# Interface variants of a minibinder against YwnA

YwnA is a helix-turn-helix transcriptional regulator from Actinomycetes. The sequence used, possibly a single domain, was: MSANSRMTVATHALTWMALVCPKRPDGIVTSDEIAASVNTNPVVIRRTLGGLRDAGLVVSQRGQGAGWRLAREPGAITLRDVYLAVEPDPLLALHASAPNRKCPVGRGIPPVLRGAYDRAEEAMKAELAAVTVADVLKETVA

Its binding site combined several arginines with a small valine patch and polar loops. The 80-residue starting binder was: SEEERQEAIGDALADLFLERSDALGVEYDFDADDGSVIENETEWIKKMFDAVENYYGDEVQVKFLNKLMAKAKKRKAARQ

Computed backbone of the complex, before any changes:
Amino acid sequence: MSANSRMTVATHALTWMALVCPKRPDGIVTSDEIAASVNTNPVVIRRTLGGLRDAGLVVSQRGQGAGWRLAREPGAITLRDVYLAVEPDPLLALHASAPNRKCPVGRGIPPVLRGAYDRAEEAMKAELAAVTVADVLKETVA
Amino acid sequence: SEEERQEAIGDALADLFLERSDALGVEYDFDADDGSVIENETEWIKKMFDAVENYYGDEVQVKFLNKLMAKAKKRKAARQ
Repeated sequence: MSANSRMTVATHALTWMALVCPKRPDGIVTSDEIAASVNTNPVVIRRTLGGLRDAGLVVSQRGQGAGWRLAREPGAITLRDVYLAVEPDPLLALHASAPNRKCPVGRGIPPVLRGAYDRAEEAMKAELAAVTVADVLKETVA
Repeated sequence: SEEERQEAIGDALADLFLERSDALGVEYDFDADDGSVIENETEWIKKMFDAVENYYGDEVQVKFLNKLMAKAKKRKAARQ
């Protein structure tokens, strides 16, 4: 039952940027501003933005006037893009240690579950691919 | 209370971070707002931030970071 909020925080950050960056002369916003909207610590936001940058969704600016801007139009960023940027691990994990291969269930179950889990995760990713940051913004401020 | 427990855990993790930072002779720059700090984080810093987030969850993570930033600011001021 333990869930993390990485996807939610990342999507909130990108949606806020989609709203605010066009209102800025240089399109730059700070992690502190985003953290204020999310109501979290700015280090959480900087780490989140770092992952989004590695995935090509935002760019950073160094030096005076440091901050972040979108690397793509909000309509070109899908929630699948965000998910892939912030969720490096599989949705559902197999056993932490190899099961007992002398048991026919222990031997046979990993590939069966891996197949089922992969299909479930791809179905979820397909649904996320249908929603863009622009869609989220439009529905959020409607 | 659970909030008091989370606060205590966050405080202990902040102390652990600073103790390790001192032992390694490094200091994390909490004021930088560009990508260079994140790219140049040492492996132990990345692993510790990841471990706090993954093991303790969001509420403890925020308490840990708030405590860490406050302690780091106090230590910096004391060096004048």

A binder loop and helix 2 lay against target Ser31, Arg46, Arg53 and Arg62, helix 3 faced target Arg6 and Arg47, and helix 4 covered target Val43 and Val44. All structures and effects on binding were computed rather than measured. Each step tested one mutation against the current lead, which changed only when outranked. Residues not assigned to the target belong to the binder.

## The loops

Step 1 mutated tyrosine 28, which grazed target Val43, to arginine. Predicted affinity was lower. Arg28 found no stable partner, and Asp34 no longer rested against target Arg62; added positive charge may have been unfavorable in this background.

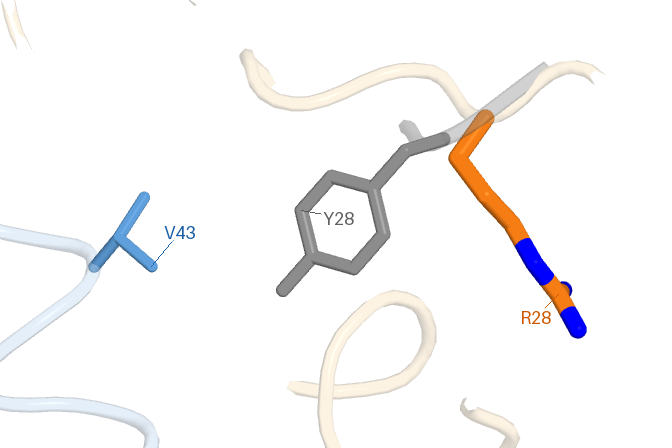
Tyrosine 28 (gray, old) to arginine (orange, new), with target Val43 (blue). Each close-up shows one of several predicted models, with close polar atoms joined by dashes; some don't hold up in repeat predictions, and the text doesn't count them.

In step 2, threonine 42, a loop residue without lasting target contact, became proline. The variant had higher predicted affinity and became the current lead. Pro42 made no lasting contact either, but proline restricts the backbone and may have steadied the loop before helix 3.

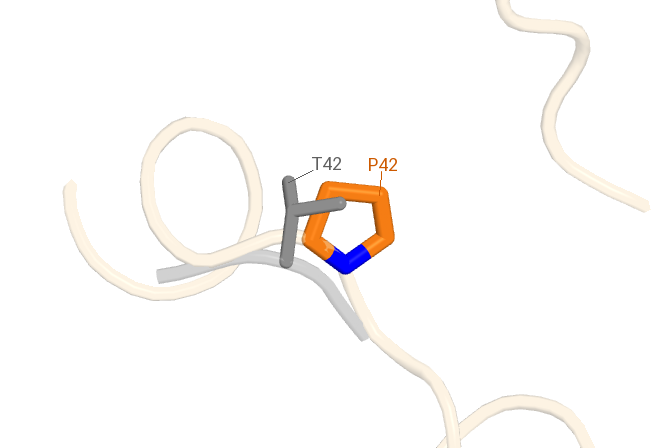
Threonine 42 to proline, with no target residue near enough to draw.

Step 3 repeated tyrosine 28 to arginine, beside target Val43, with Pro42 present. Predicted affinity was far lower. Arg28 again lacked a partner, while Ile38 gained contact with target Gly50 and Met69 with target Val43. These changes did not explain so large a decline.

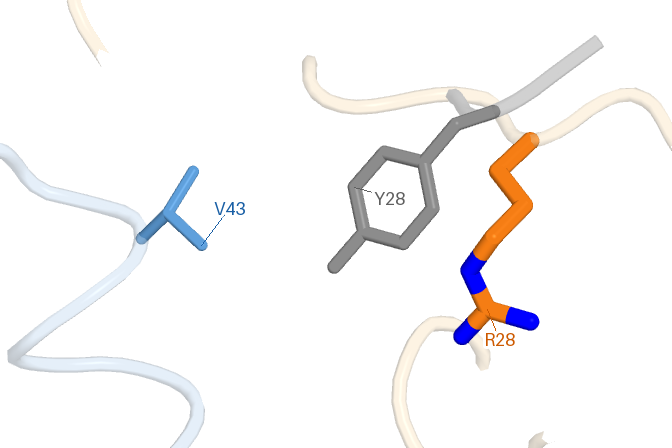
Tyrosine 28 to arginine, beside target Val43.

Aspartate 34, a loop residue resting against target Arg62, was mutated to arginine in step 4. Predicted affinity was essentially unchanged. Arg34 had no persistent contact, and Ala32 and Asp33 lost their bonds to target Arg46, although Asp33 gained contact with target Ala66. An acid at position 34 appeared dispensable.

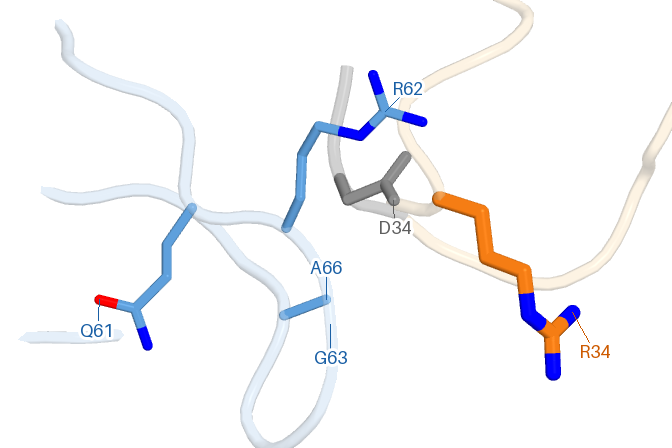
Aspartate 34 to arginine, near target Gln61, Arg62 and Ala66.

## Helix 3 and its surroundings

Step 5 changed lysine 46, which only brushed target Arg47, to serine. This left predicted affinity about the same. Ser46 was equally peripheral, which probably explained the tolerance. Elsewhere, hydrogen bonding to target Ser31 passed from Asp33 to Asp34.

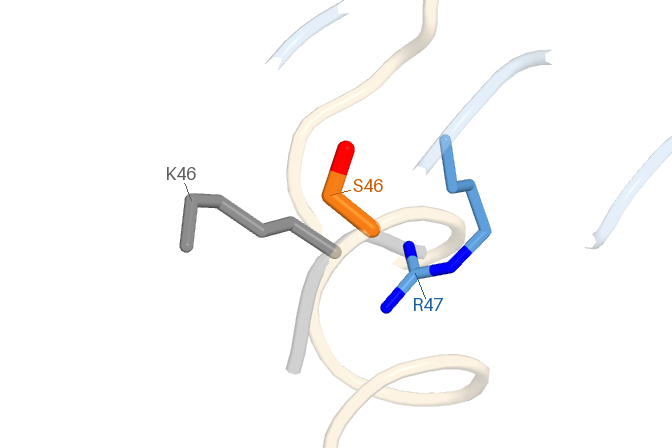
Lysine 46 to serine, beside target Arg47.

Phenylalanine 49 lay against target Arg47, and step 6 mutated it to histidine. The result was lower predicted affinity. His49 kept the contact, suggesting that a smaller, more polar ring was a poorer surface for the arginine side chain.

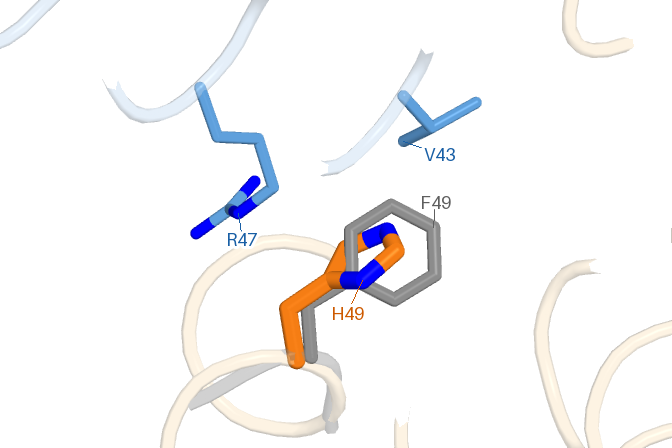
Phenylalanine 49 to histidine, with target Val43 and Arg47.

In the preceding loop, step 7 mutated glutamate 41, salt-bridged to target Arg47, to valine. Predicted affinity scarcely moved. Val41 made no steady contact, but Glu53 formed a salt bridge and Gln61 a hydrogen bond to the same arginine, perhaps compensating.

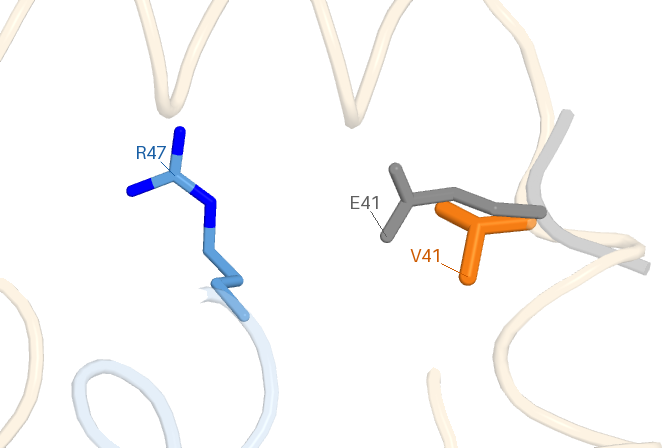
Glutamate 41 to valine, beside target Arg47.

Step 8 changed phenylalanine 49 to glutamate, exchanging the ring against target Arg47 for an acid. Predicted affinity was much lower, and the complex could not be modelled reliably. Together with the histidine variant, this suggested that a large nonpolar surface mattered more here than complementary charge.

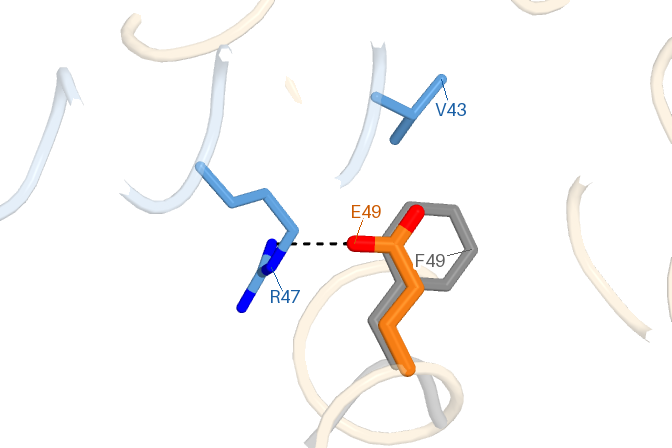
Phenylalanine 49 to glutamate, with target Val43 and Arg47.

Glutamate 53, which lay along target Arg6 and formed a salt bridge with it, became isoleucine in step 9. Predicted affinity was comparable to that of the current lead. Ile53 and Asp58 contacted target Asn4, and the Gly35 backbone bonded to target Arg53, possibly offsetting the lost charge pair.

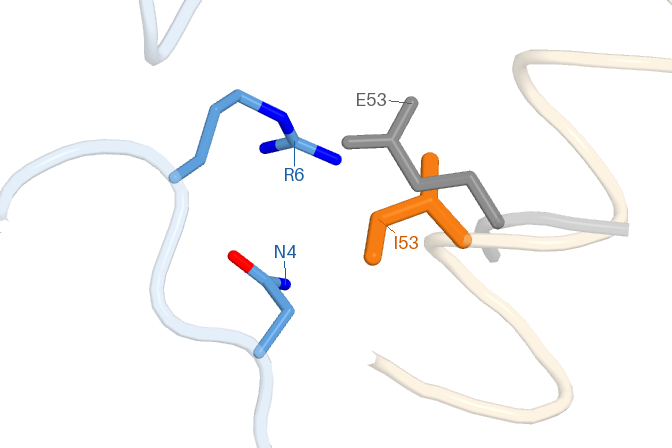
Glutamate 53 to isoleucine, near target Asn4 and Arg6.

## Helix 2 and the neighboring segments

Step 10 mutated isoleucine 38, then resting against target Arg47, to glutamate. Predicted affinity was higher, and Glu38 joined Pro42 in the current lead. The glutamate lay along target Arg46 and formed a salt bridge with it in place of Asp33. Target Arg53 lost Glu39 but gained a hydrogen bond to the Gly35 backbone. Glutamate probably suited this basic surface by offering both reach and opposite charge.

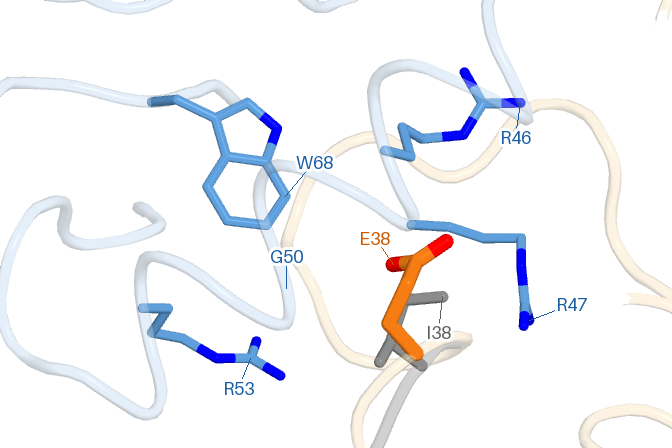
Isoleucine 38 to glutamate, among target Arg46, Arg47, Arg53 and Trp68.

On this background, step 11 retested lysine 46 to serine, in helix 3 at the fringe of target Arg47. There was again little change in predicted affinity. Ser46 remained marginal to the interface, and Gln61 lost contact with target Val44 at no evident cost.

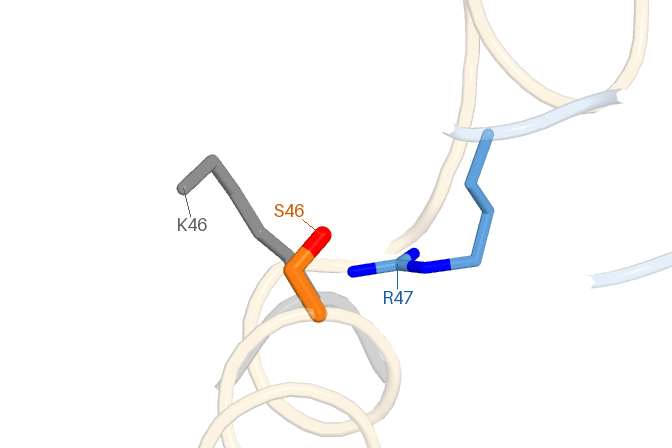
Lysine 46 to serine, with target Arg47.

Step 12 shortened glutamate 39, now paired with target Arg62, to aspartate. Predicted affinity stayed level. Asp39 bridged to target Arg53 and Arg62, while Glu38 lost its salt bridge to target Arg46, so gain and loss may have cancelled.

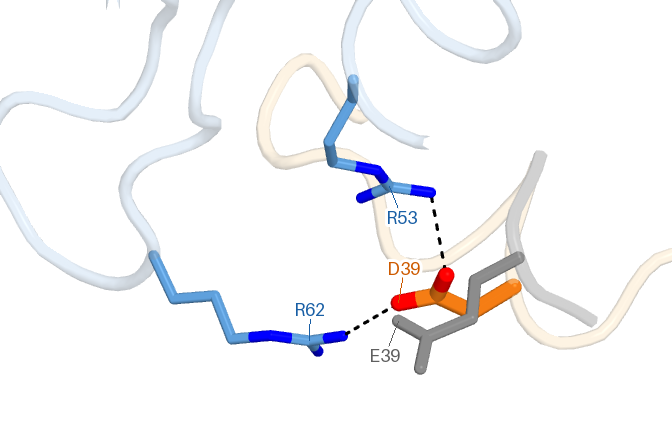
Glutamate 39 to aspartate, with target Arg53 and Arg62.

Glycine 35, whose loop backbone bonded to target Arg53, was mutated to threonine in step 13. Far lower predicted affinity followed. The binder shifted, leaving Thr35 only skimming target Gln61 and Arg62. Phe30 and Ala32 lost their backbone hydrogen bonds to target Arg46, and Asp34 moved onto target Ser31. The branched side chain may have prevented a loop shape accessible to glycine.

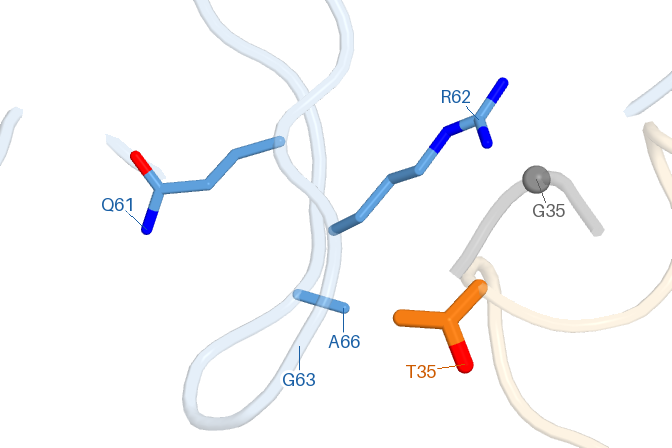
Glycine 35 to threonine near target Gln61 and Arg62, with the old binder superposed on the new pose.

Step 14 changed serine 36, lightly touching target Arg62 from helix 2, to glutamate. Predicted affinity was lower. Glu36 engaged that arginine no more closely, and the Phe30 and Ala32 backbones again released target Arg46. The extra acid seemed to disturb the adjoining loop without gaining a salt bridge.

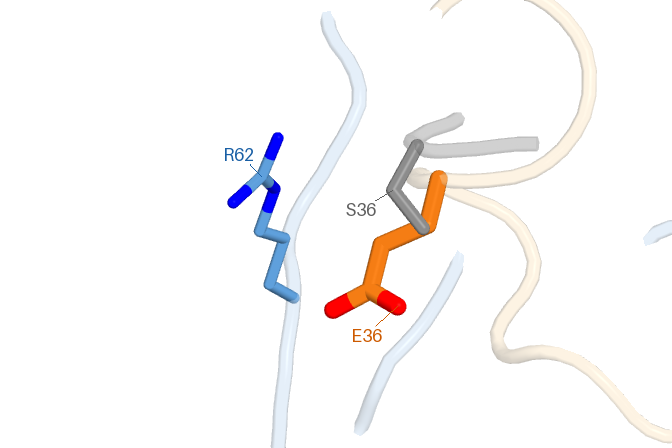
Serine 36 to glutamate, beside target Arg62.

## The valine patch and adjoining loop

In step 15, phenylalanine 30, hydrogen-bonded through its backbone to target Arg46, became isoleucine. This mutation gave lower predicted affinity. Ile30 nevertheless kept the bond and rested against target Val43, while Met69 reached target Pro42. The contacts did not account for the decline.

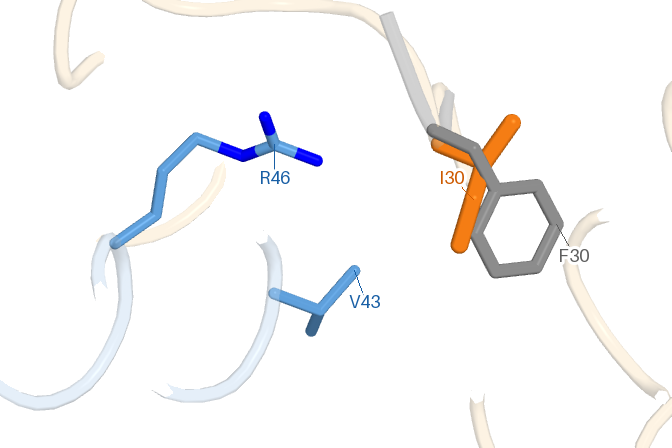
Phenylalanine 30 to isoleucine, with target Val43 and Arg46.

Leucine 65 in helix 4 covered target Asn41 and Val43, and step 16 mutated it to methionine. Predicted affinity was similar. Met65 covered the same residues, and Met69 gained contact with target Val43, suggesting that either nonpolar chain could serve at position 65.

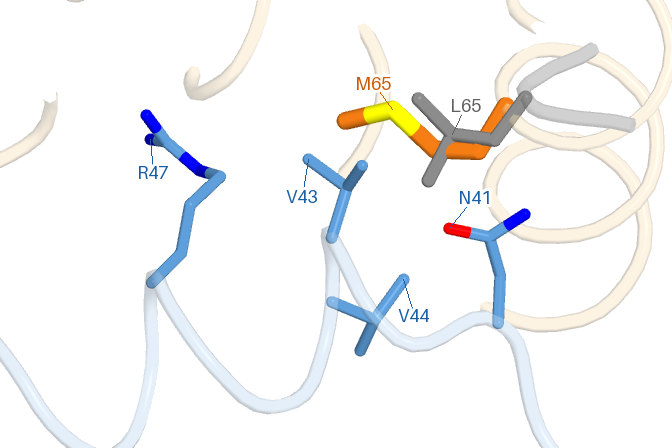
Leucine 65 to methionine, near target Asn41, Val43 and Val44.

Step 17 mutated glutamine 61, lying against target Val44 from the same helix, to leucine. No appreciable difference in predicted affinity emerged. Leu61 preserved the contact, which apparently depended little on the polar amide.

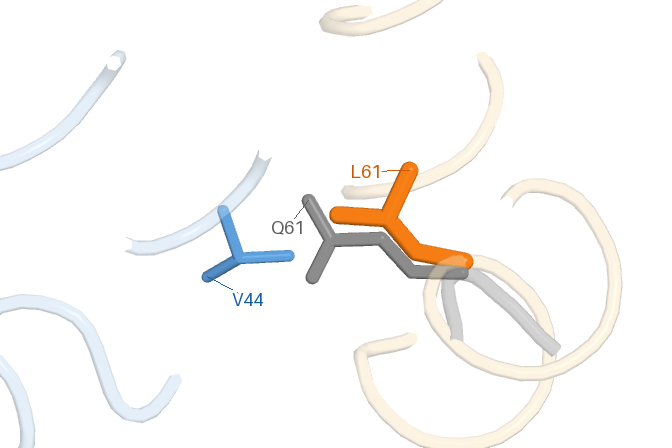
Glutamine 61 to leucine, beside target Val44.

Step 18 mutated tyrosine 28, still grazing target Val43, to arginine, now alongside Pro42 and Glu38. Predicted affinity was higher, and the variant became the current lead. Arg28 only brushed the valine, while Glu53 replaced Glu41 in a salt bridge with target Arg47. Glu38 was the sole sequence difference from step 3 and may have made an added positive charge more acceptable, but the contacts offered no clear explanation.

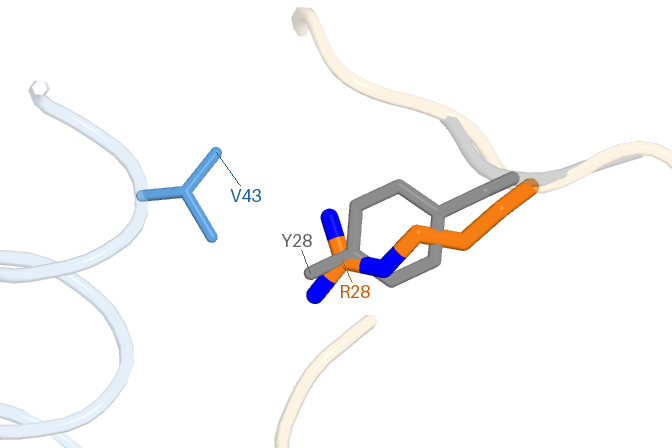
Tyrosine 28 to arginine, with target Val43.

Step 19 changed glycine 35 to alanine, adding a methyl group where the backbone bonded to target Arg53. Predicted affinity was far lower. Ala35 held no stable contact, Phe30 and Ala32 lost their bonds to target Arg46, and Asp33 lost its bond to the backbone of target Ser31. The resemblance to the threonine variant implied that even a minimal side chain distorted this loop.

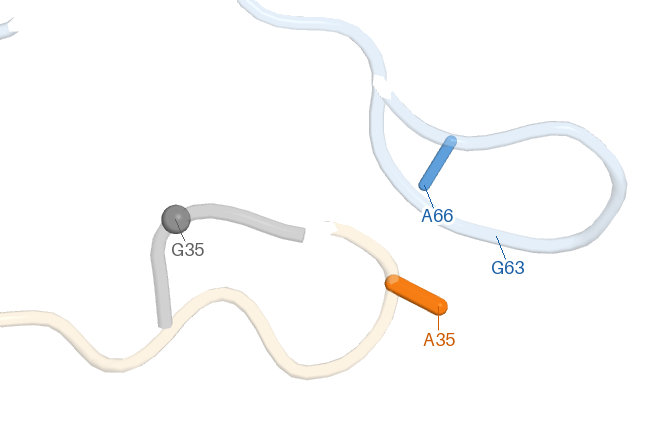
Glycine 35 to alanine near target Gly63 and Ala66, with the old binder superposed on the new pose.

## The interface as a whole

The best design combined threonine 42 to proline, isoleucine 38 to glutamate and tyrosine 28 to arginine. Its interface was modelled with confidence, and its predicted affinity was far higher than that of the start.

Its sequence was: SEEERQEAIGDALADLFLERSDALGVERDFDADDGSVEENEPEWIKKMFDAVENYYGDEVQVKFLNKLMAKAKKRKAARQ

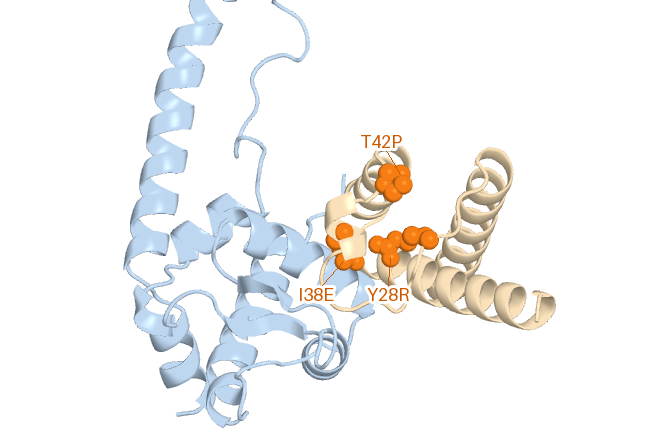
The final complex, with the target pale blue, the binder pale orange and side chains differing from the start as orange spheres.

The predictions favored a loop presenting the Phe30 and Ala32 backbones to target Arg46, with Asp33 bonded to target Ser31, Gly67 and Trp68, and glycine at position 35. They preferred glutamate at 38 against target Arg46, phenylalanine at 49 against target Arg47, and proline at 42, away from direct contact. Nonpolar chains at 65 and 69 covered target Val43, while the untested Asp50, Asn54, Asp58 and Asn66 supplied further polar contacts.

Positions 34, 39, 41, 46, 53, 61 and 65 tolerated the mutations tried, whereas arginine at 28 was favored only with Glu38 present. The predictions argued against adding a side chain at 35, exchanging Phe49 for a polar residue or replacing Phe30 with isoleucine. Despite the many target arginines, they rewarded negative charge only selectively: glutamate was favored at 38 and disfavored at 36 and 49.